Designing a minibinder for a DUF2384 protein

The target is a DUF2384 domain-containing protein from Xanthomonadaceae.

Target sequence: MHVNEAPLIPSTRRDLAGPALKAFFNIAERWGLSAGQERRLLGNPGRSTYFRWKRDRAGAVSGDVLERISYLLGIYKALHILFPDDAQADGWVHRANTAPPFGGTSALARMLGGHVADLYVVREYLDAQRGWN

Starting binder sequence: MDRERVEAAFRAAMREIERRPGLSKRERRRILARAGDRLFERYGGSDLYFELLAYDILFFQEILR

Predicted starting complex, target first:
């Protein structure tokens, strides 16, 4: 009997929206993001939808929103593997970076570009950095 | 979604961590990350795997502890 422990995650893909939104807003708090920055990272949902998500940590989300959150979770994960200090990991998105994807701006500036690909590029950069272990 | 496979991988990694009481926070995170990488090896591109998302949510919750 391998399932005598309480489930850790919901049983259906649709029900991942709540945990994903909760994770997103926790990451946003750790990064010190404004409401405008949060909305932009989520793909600019309407204001009423955004505030409902933030209040409830629940609600229907599109595949685009789940994909964005997945990349943000991957970014957060990679940072907390790469940096020994949580404060350094959480501050990294704000710091200016001369590496090619950033060209002297911050990773957060790239991520706020508005396209899913902006998040993907940052995640791929960080995954490559952790693969150098 | 194969929730049970995701949870089994996460729980197995957590049991390994629990058997090794001298691990640093970083070492524990690396164990969890490697378990996730093995679960989803060779994933690339923009295809969203709900199992990957679920594992990364569990990983994130552990970081918060």
């Amino acid at each position: 009997m391998h399932v005598n422990e309480a489930p850790l995650i919901p049983s259906t893909r649709r029900d991942l929206a709540g945990p994903a939104l909760k994770a997103f807003f926790n990451i946003a708090e750790r990064w010190g993001l404004s409401a405008g920055q949060e909305r932009r990272l989520l793909g600019n949902p309407g204001r009423s939808t955004y505030f409902r998500w933030k209040r409830d940590r629940a609600g229907a989300v599109s595949g685009d929103v789940l994909e964005r959150i997945s990349y943000l979770l991957g970014i957060y994960k990679a940072l907390h593997i790469l940096f020994p200090d949580d404060a350094q990991a959480d501050g990294w998105v704000h710091r200016a970076n001369t590496a090619p994807p950033f060209g002297g701006t911050s990773a957060l500036a790239r991520m706020l570009g508005g396209h899913v690909a902006d998040l993907y590029v940052v995640r791929e950069y960080l995954d490559a950095q952790r693969g150098w272990n | 979604m194969d929730r049970e496979r995701v949870e089994a991988a996460f729980r197995a990694a957590m049991r390994e961590i629990e058997r090794r009481p001298g691990l640093s926070k970083r070492e524990r995170r690396r164990i969890l990350a490697r378990a996730g990488d093995r679960l989803f090896e060779r994933y690339g591109g923009s295809d969203l795997y709900f199992e990957l998302l679920a594992y990364d949510i569990l990983f994130f919750q552990e970081i918060l502890r």

Every structure and outcome described here is a computed prediction, and none has been measured in an experiment.

With the starting binder as the parent sequence, what happens with isoleucine in place of Leu48 and glutamate in place of Leu53?

Result: Predicted binding is greatly reduced, and the swaps are dropped. Leu48, in a loop, has no stable contact, but Leu53, on helix 3, rests against the target's Leu16, Leu66 and Ser70. The new design cannot be placed reliably on the target. Burying a charge between leucines is the likely problem, though neither swap is tested alone.

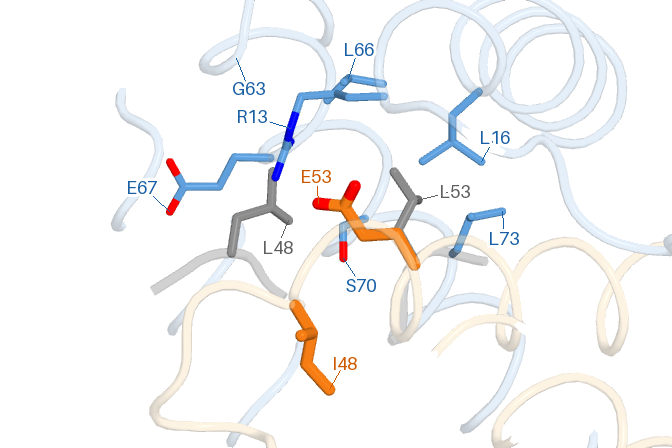
Glutamate in place of Leu53 and isoleucine in place of Leu48, with old side chains gray, new ones orange, and target residues, including Leu16, Leu66 and Ser70, blue. In every panel, a dashed line is a polar contact in that particular model; the text counts only contacts that most of the models share.

What about glutamate in place of Arg3 and valine in place of Arg29?

Result: This design is expected to be a weaker binder, so the parent sequence stays. On helix 1, Arg3 lies against the target's Ile9 and Ser11, which glutamate only grazes. On helix 2, Val29 touches target Ile81 but gives up arginine's contact with His80 and its salt bridge to Asp86. Losses at either position could be responsible.

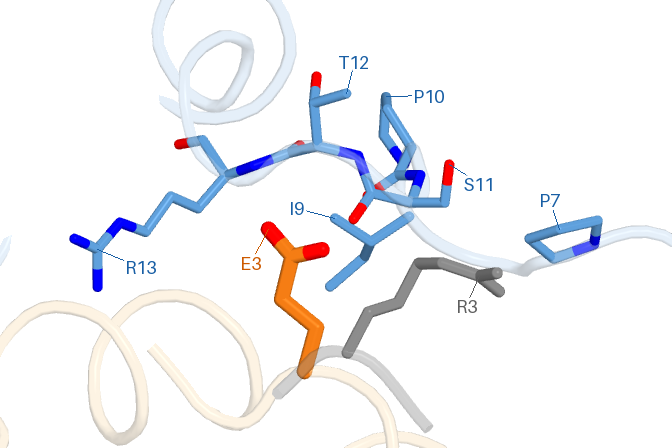
Glutamate in place of Arg3, beside target Ile9, Pro10 and Ser11.

How does the binder fare with glutamine in place of both Glu7 and Phe10?

Result: Predicted binding falls sharply, and neither swap is kept. Both original helix 1 residues touch target Leu8, and Glu7 hydrogen-bonds to the backbone of Leu8 and Ile9. No dependable complex emerges, perhaps because polar glutamine covers a leucine less well than a phenyl ring does.

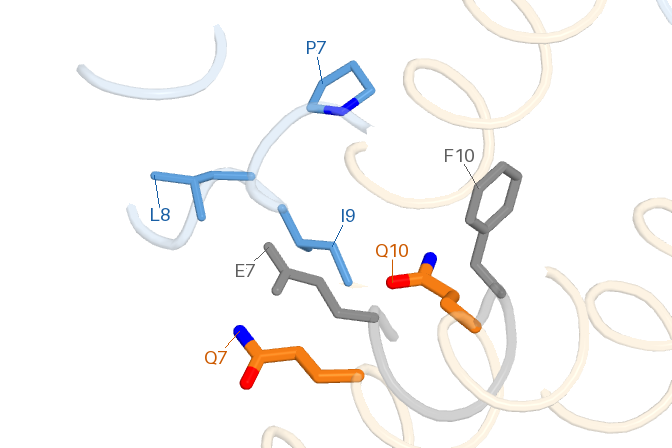
Glutamine in place of Glu7 and Phe10, with target Pro7, Leu8 and Ile9.

What follows from leucine in place of the binder's Arg30 and threonine in place of Ser46?

Result: Predicted binding is essentially unchanged, and the parent sequence stands. Leu30, on helix 2, settles against target Ile81, which arginine only brushes, while loop position 46 loses a faint contact with target Tyr71. These effects may be small, or they may cancel.

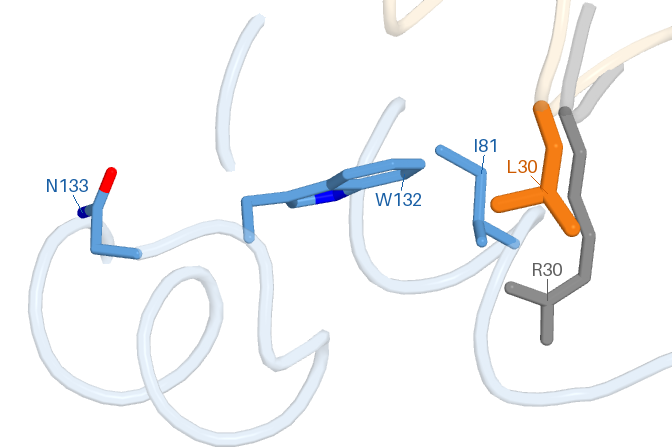
Leucine in place of binder Arg30, near target Ile81, Trp132 and Asn133.

What if we put glutamate in place of Asp37 and methionine in place of Leu58?

Result: A much weaker binder is expected, and the design is set aside. Position 37, on helix 2, keeps its salt bridge to target Arg130, and position 58, on helix 3, still meets target Leu8 and Ile9. Binder Ala54 even gains a contact with that Ile9. The contacts do not explain this outcome.

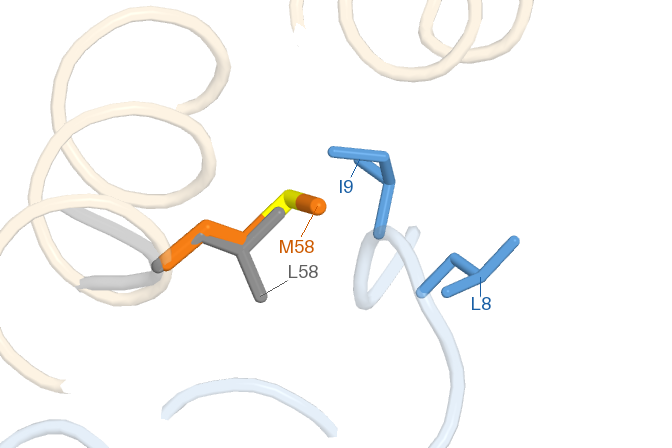
Methionine in place of Leu58, with target Leu8 and Ile9.

What would you expect from isoleucine in place of Phe10 and tryptophan in place of Phe60?

Result: Predicted binding is greatly reduced, so both are discarded. Phe10 covers target Leu8, while Phe60, on helix 3, sits among target Ala23, Asn26, Ile27, Leu73 and Tyr76. The variant's placement is uncertain. Tryptophan may be too bulky for that site, or the ring at position 10 may be missed.

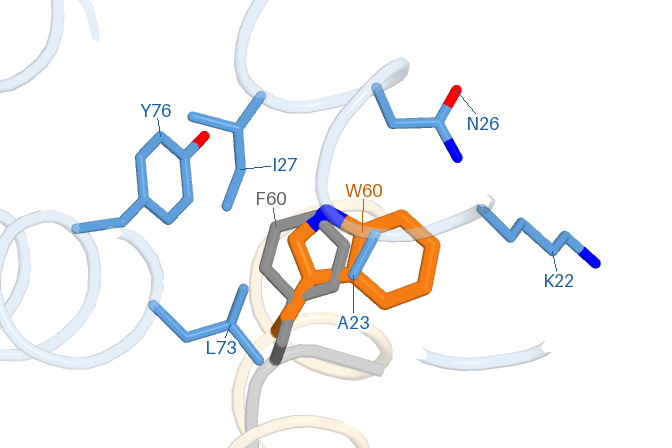
Tryptophan in place of Phe60, among target Ala23, Asn26, Ile27, Leu73 and Tyr76.

And tyrosine in place of Glu7, with serine in place of the binder's Arg30?

Result: The design is expected to bind far more weakly and is not kept. Tyr7 touches target Ile9 but loses glutamate's hydrogen bonds to the target backbone, and Ser30 makes no lasting contact. The binder shifts, parting its Arg29 from target His80 and its Leu53 from target Leu16. Glu7 plausibly helps hold the interface in register.

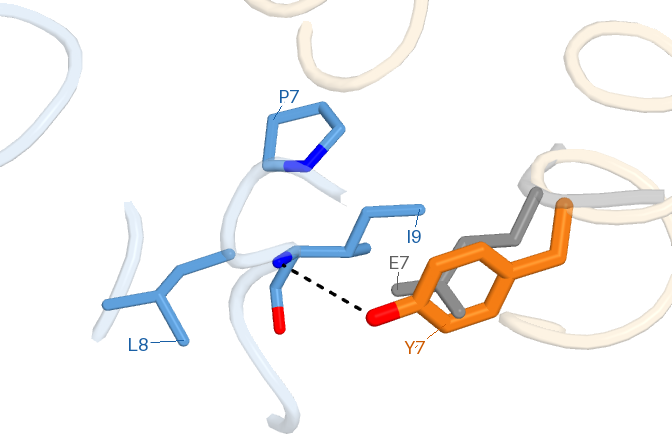
Tyrosine in place of Glu7, beside target Pro7, Leu8 and Ile9.

What comes of isoleucine in place of Phe50 and tryptophan in place of Asp56?

Result: Predicted binding drops steeply, and the parent sequence remains. On helix 3, Phe50 lies against target Arg13, Leu16 and Leu66, while Asp56 touches target Leu73 and pairs with Lys77. The variant has no trustworthy bound arrangement. Isoleucine offers less surface than phenylalanine, and tryptophan cannot form a salt bridge, so both may contribute.

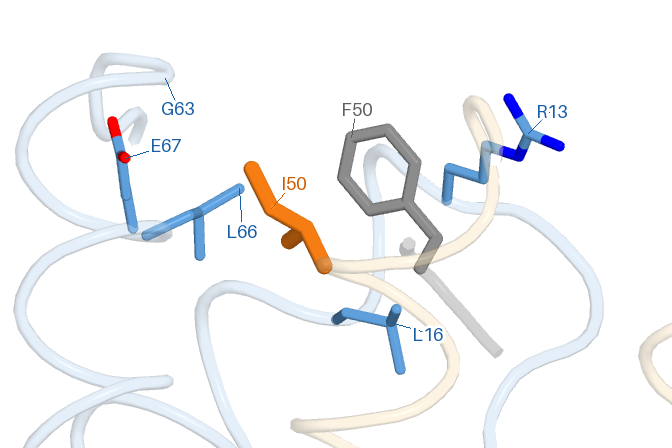
Isoleucine in place of Phe50, overlaid on the parent's pose near target Arg13, Leu16 and Leu66.

How about isoleucine in place of Val6 and alanine in place of Ile63?

Result: This is expected to be a much weaker binder, and it is dropped. Val6, on helix 1, only skims target Ile9, whereas Ile63, on helix 3, leans on target Tyr76 and His80. The new complex is too uncertain to read, but alanine is probably too short to cover those rings.

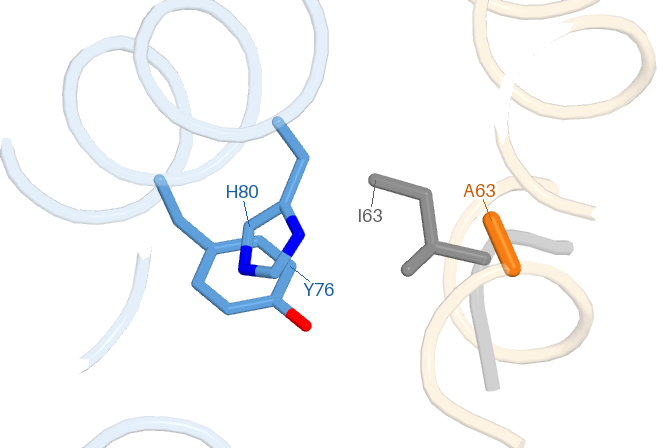
Alanine in place of Ile63, with target Tyr76 and His80.

What happens with alanine in place of Leu53 and leucine in place of Ile57?

Result: Predicted binding is heavily reduced, and neither swap survives. Ile57, one helical turn from Leu53, fits against target Pro19 and Ala20. With no reliable placement, we can only infer that alanine leaves a gap by target Leu16 and Leu66, or that leucine's different branching fits poorly at position 57.

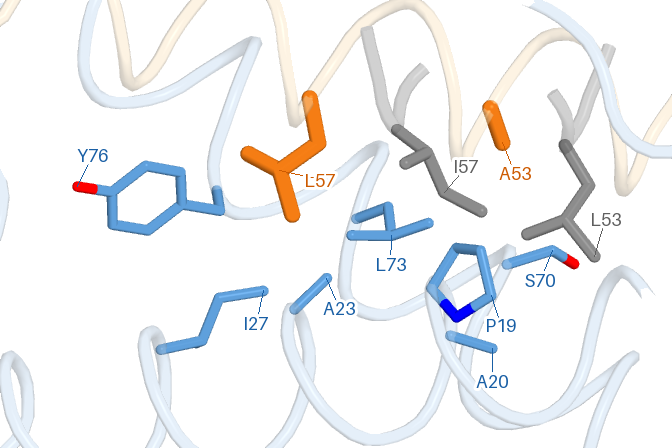
Leucine in place of Ile57 and alanine in place of Leu53, near target Pro19, Ala20, Ser70 and Leu73.

Where does glycine in place of Arg11, with tyrosine in place of Phe59, take us?

Result: Expected binding is far weaker, so we keep the parent sequence. On helix 1, glycine loses arginine's salt bridge to target Glu5, its hydrogen bond to the Ala6 backbone and its contact with Leu8. On helix 3, Tyr59 retains target Lys77 but not Ile81. Binder Ile63 also leaves target His80, and a new contact between binder Leu64 and target Arg30 apparently cannot compensate.

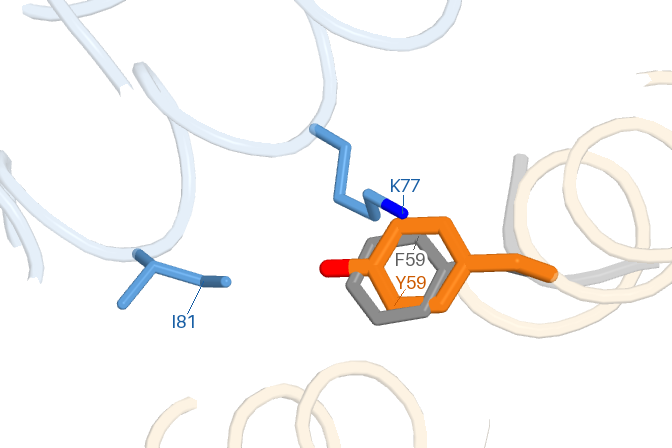
Tyrosine in place of Phe59, beside target Lys77 and Ile81.

What would you expect from glutamine in place of Arg26 and alanine in place of Phe60?

Result: Predicted binding is improved, and this design becomes the parent sequence. Gln26, on helix 2, preserves the hydrogen bond to the backbone of target Ile81 and adds contact with Pro84. Ala60 only brushes the site phenylalanine fills, yet binder Leu64 now meets target Asn26 and makes a backbone hydrogen bond to target Arg30. Binder Met1 also reaches target Ser11. A smaller residue at position 60 may let the end of helix 3 settle better, though credit cannot be assigned to either swap.

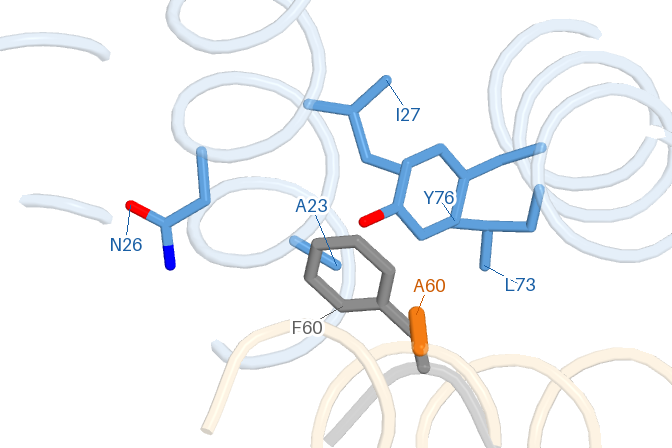
Alanine in place of Phe60, among target Ala23, Asn26, Ile27, Leu73 and Tyr76.

What about tyrosine in place of Met1 and alanine in place of Arg3?

Result: The design is expected to be a stronger binder, and both swaps join the parent sequence. At the binder's tip, Met1 touches target Ser11 and Leu16. Tyrosine keeps those, adds Thr12 and Arg13, and hydrogen-bonds to the Pro10 backbone. Ala3 retains target Ser11 but gives up Pro7, Ile9 and Pro10. Elsewhere, binder Ser46 gains a backbone hydrogen bond to target Tyr71, and binder Leu48 meets target Leu66. Perhaps alanine makes room for the broad ring to lie along the target's loop.

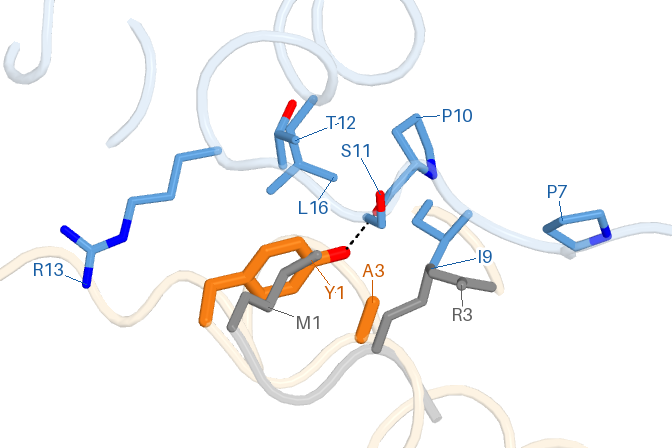
Tyrosine in place of Met1 and alanine in place of Arg3, with target Pro10, Ser11, Thr12, Arg13 and Leu16.

How does this parent respond to asparagine in place of Asp56 and glutamine in place of Leu64?

Result: Predicted binding is greatly reduced, and the swaps are rejected. No convincing complex is found. Asparagine resembles aspartate in shape but lacks the charge that pairs with target Lys77. Glutamine makes position 64 polar where leucine lies against target Asn26, Arg30 and Tyr76. Either could be costly.

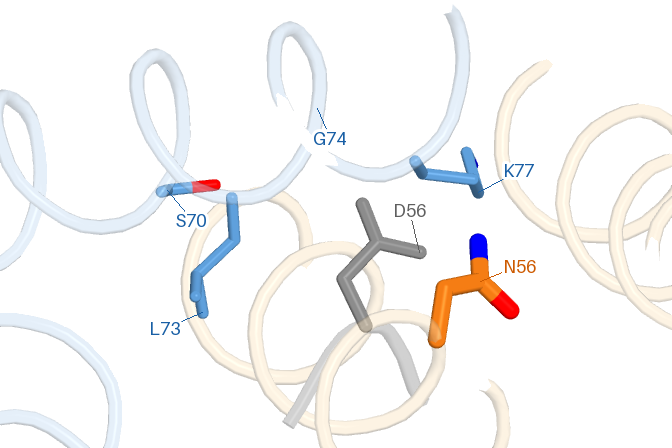
Asparagine in place of Asp56, overlaid on the parent's pose near target Leu73 and Lys77.

What if we put phenylalanine in place of Tyr49 and glutamate in place of Gln61?

Result: Predicted binding stays about the same, and the parent sequence is retained. Unlike tyrosine, Phe49 in the loop makes steady contact with target Leu66, Glu67 and Ser70. However, binder Leu48 loses Leu66 and Glu67, and binder Ser46 loses its bond to target Tyr71, suggesting an even trade. Position 61, on helix 3, has no stable contact either way.

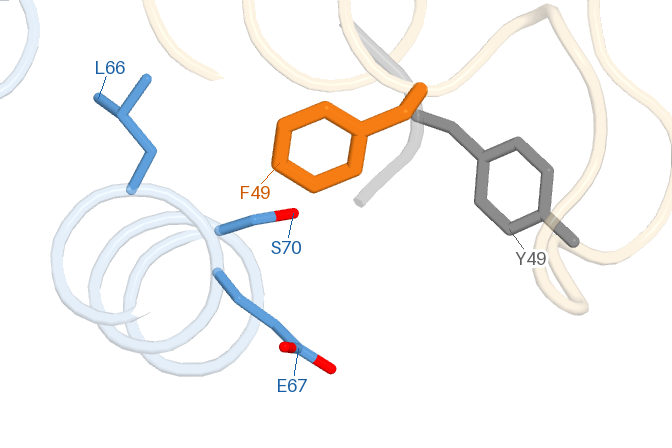
Phenylalanine in place of Tyr49, beside target Leu66, Glu67 and Ser70.

What follows from leucine in place of Gly36, together with glutamine in place of Leu64?

Result: A far weaker binder is expected, and the design is dropped. Its position on the target is unresolved. Both designs carrying Gln64 fare badly, which suggests that leucine's fit against target Asn26, Arg30 and Tyr76 matters. Still, although Gly36 has no steady target contact, added bulk there could disturb helix 2.

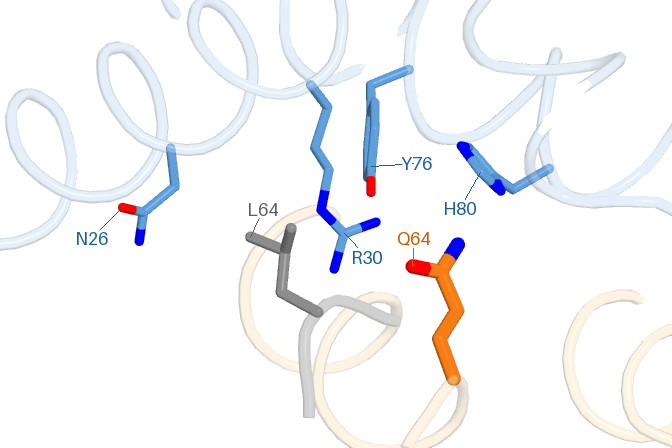
Glutamine in place of Leu64, overlaid on the parent's pose near target Asn26, Arg30 and Tyr76.

The best design overall carries tyrosine in place of Met1, alanine in place of Arg3, glutamine in place of Arg26 and alanine in place of Phe60. Its predicted binding is greatly improved over the start, and its interface is modelled with confidence.

Final binder sequence: YDAERVEAAFRAAMREIERRPGLSKQERRRILARAGDRLFERYGGSDLYFELLAYDILFAQEILR

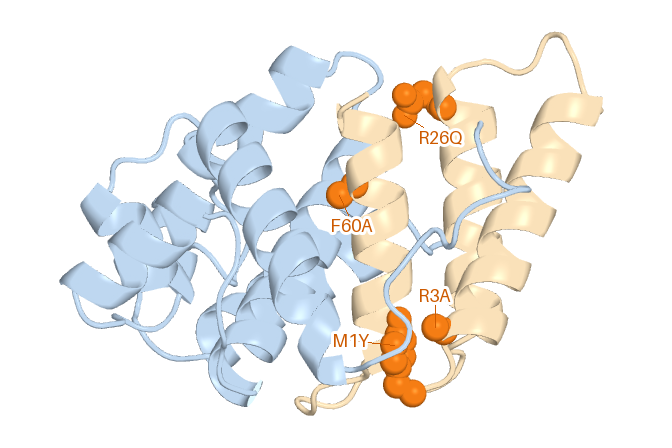
The whole final complex, with the target pale blue, the binder pale orange and the side chains that differ from the start as orange spheres.

So what does this target want? Because the swaps come in pairs, lessons about single positions are inferences. The predictions favor a largely hydrophobic face on binder helix 3, built from Phe50, Leu53, Ile57, Leu58, Phe59, Ile63 and Leu64, with a small residue at position 60 and an acidic Asp56 opposite target Lys77. Along the target's N-terminal loop, they favor the binder's aromatic Tyr1 paired with a small Ala3, a ring at position 10, and hydrogen bonds from Glu7 and Arg11 to the target backbone. On helix 2, they favor polar Gln26 and complementary charges, with Arg29 facing target Asp86 and Asp37 facing target Arg130.

They disfavor designs that charge or shorten binder Leu53, neutralize Asp56, enlarge position 60, trim Ile63, make Leu64 polar or strip helix 1 of its hydrogen bonds to the target.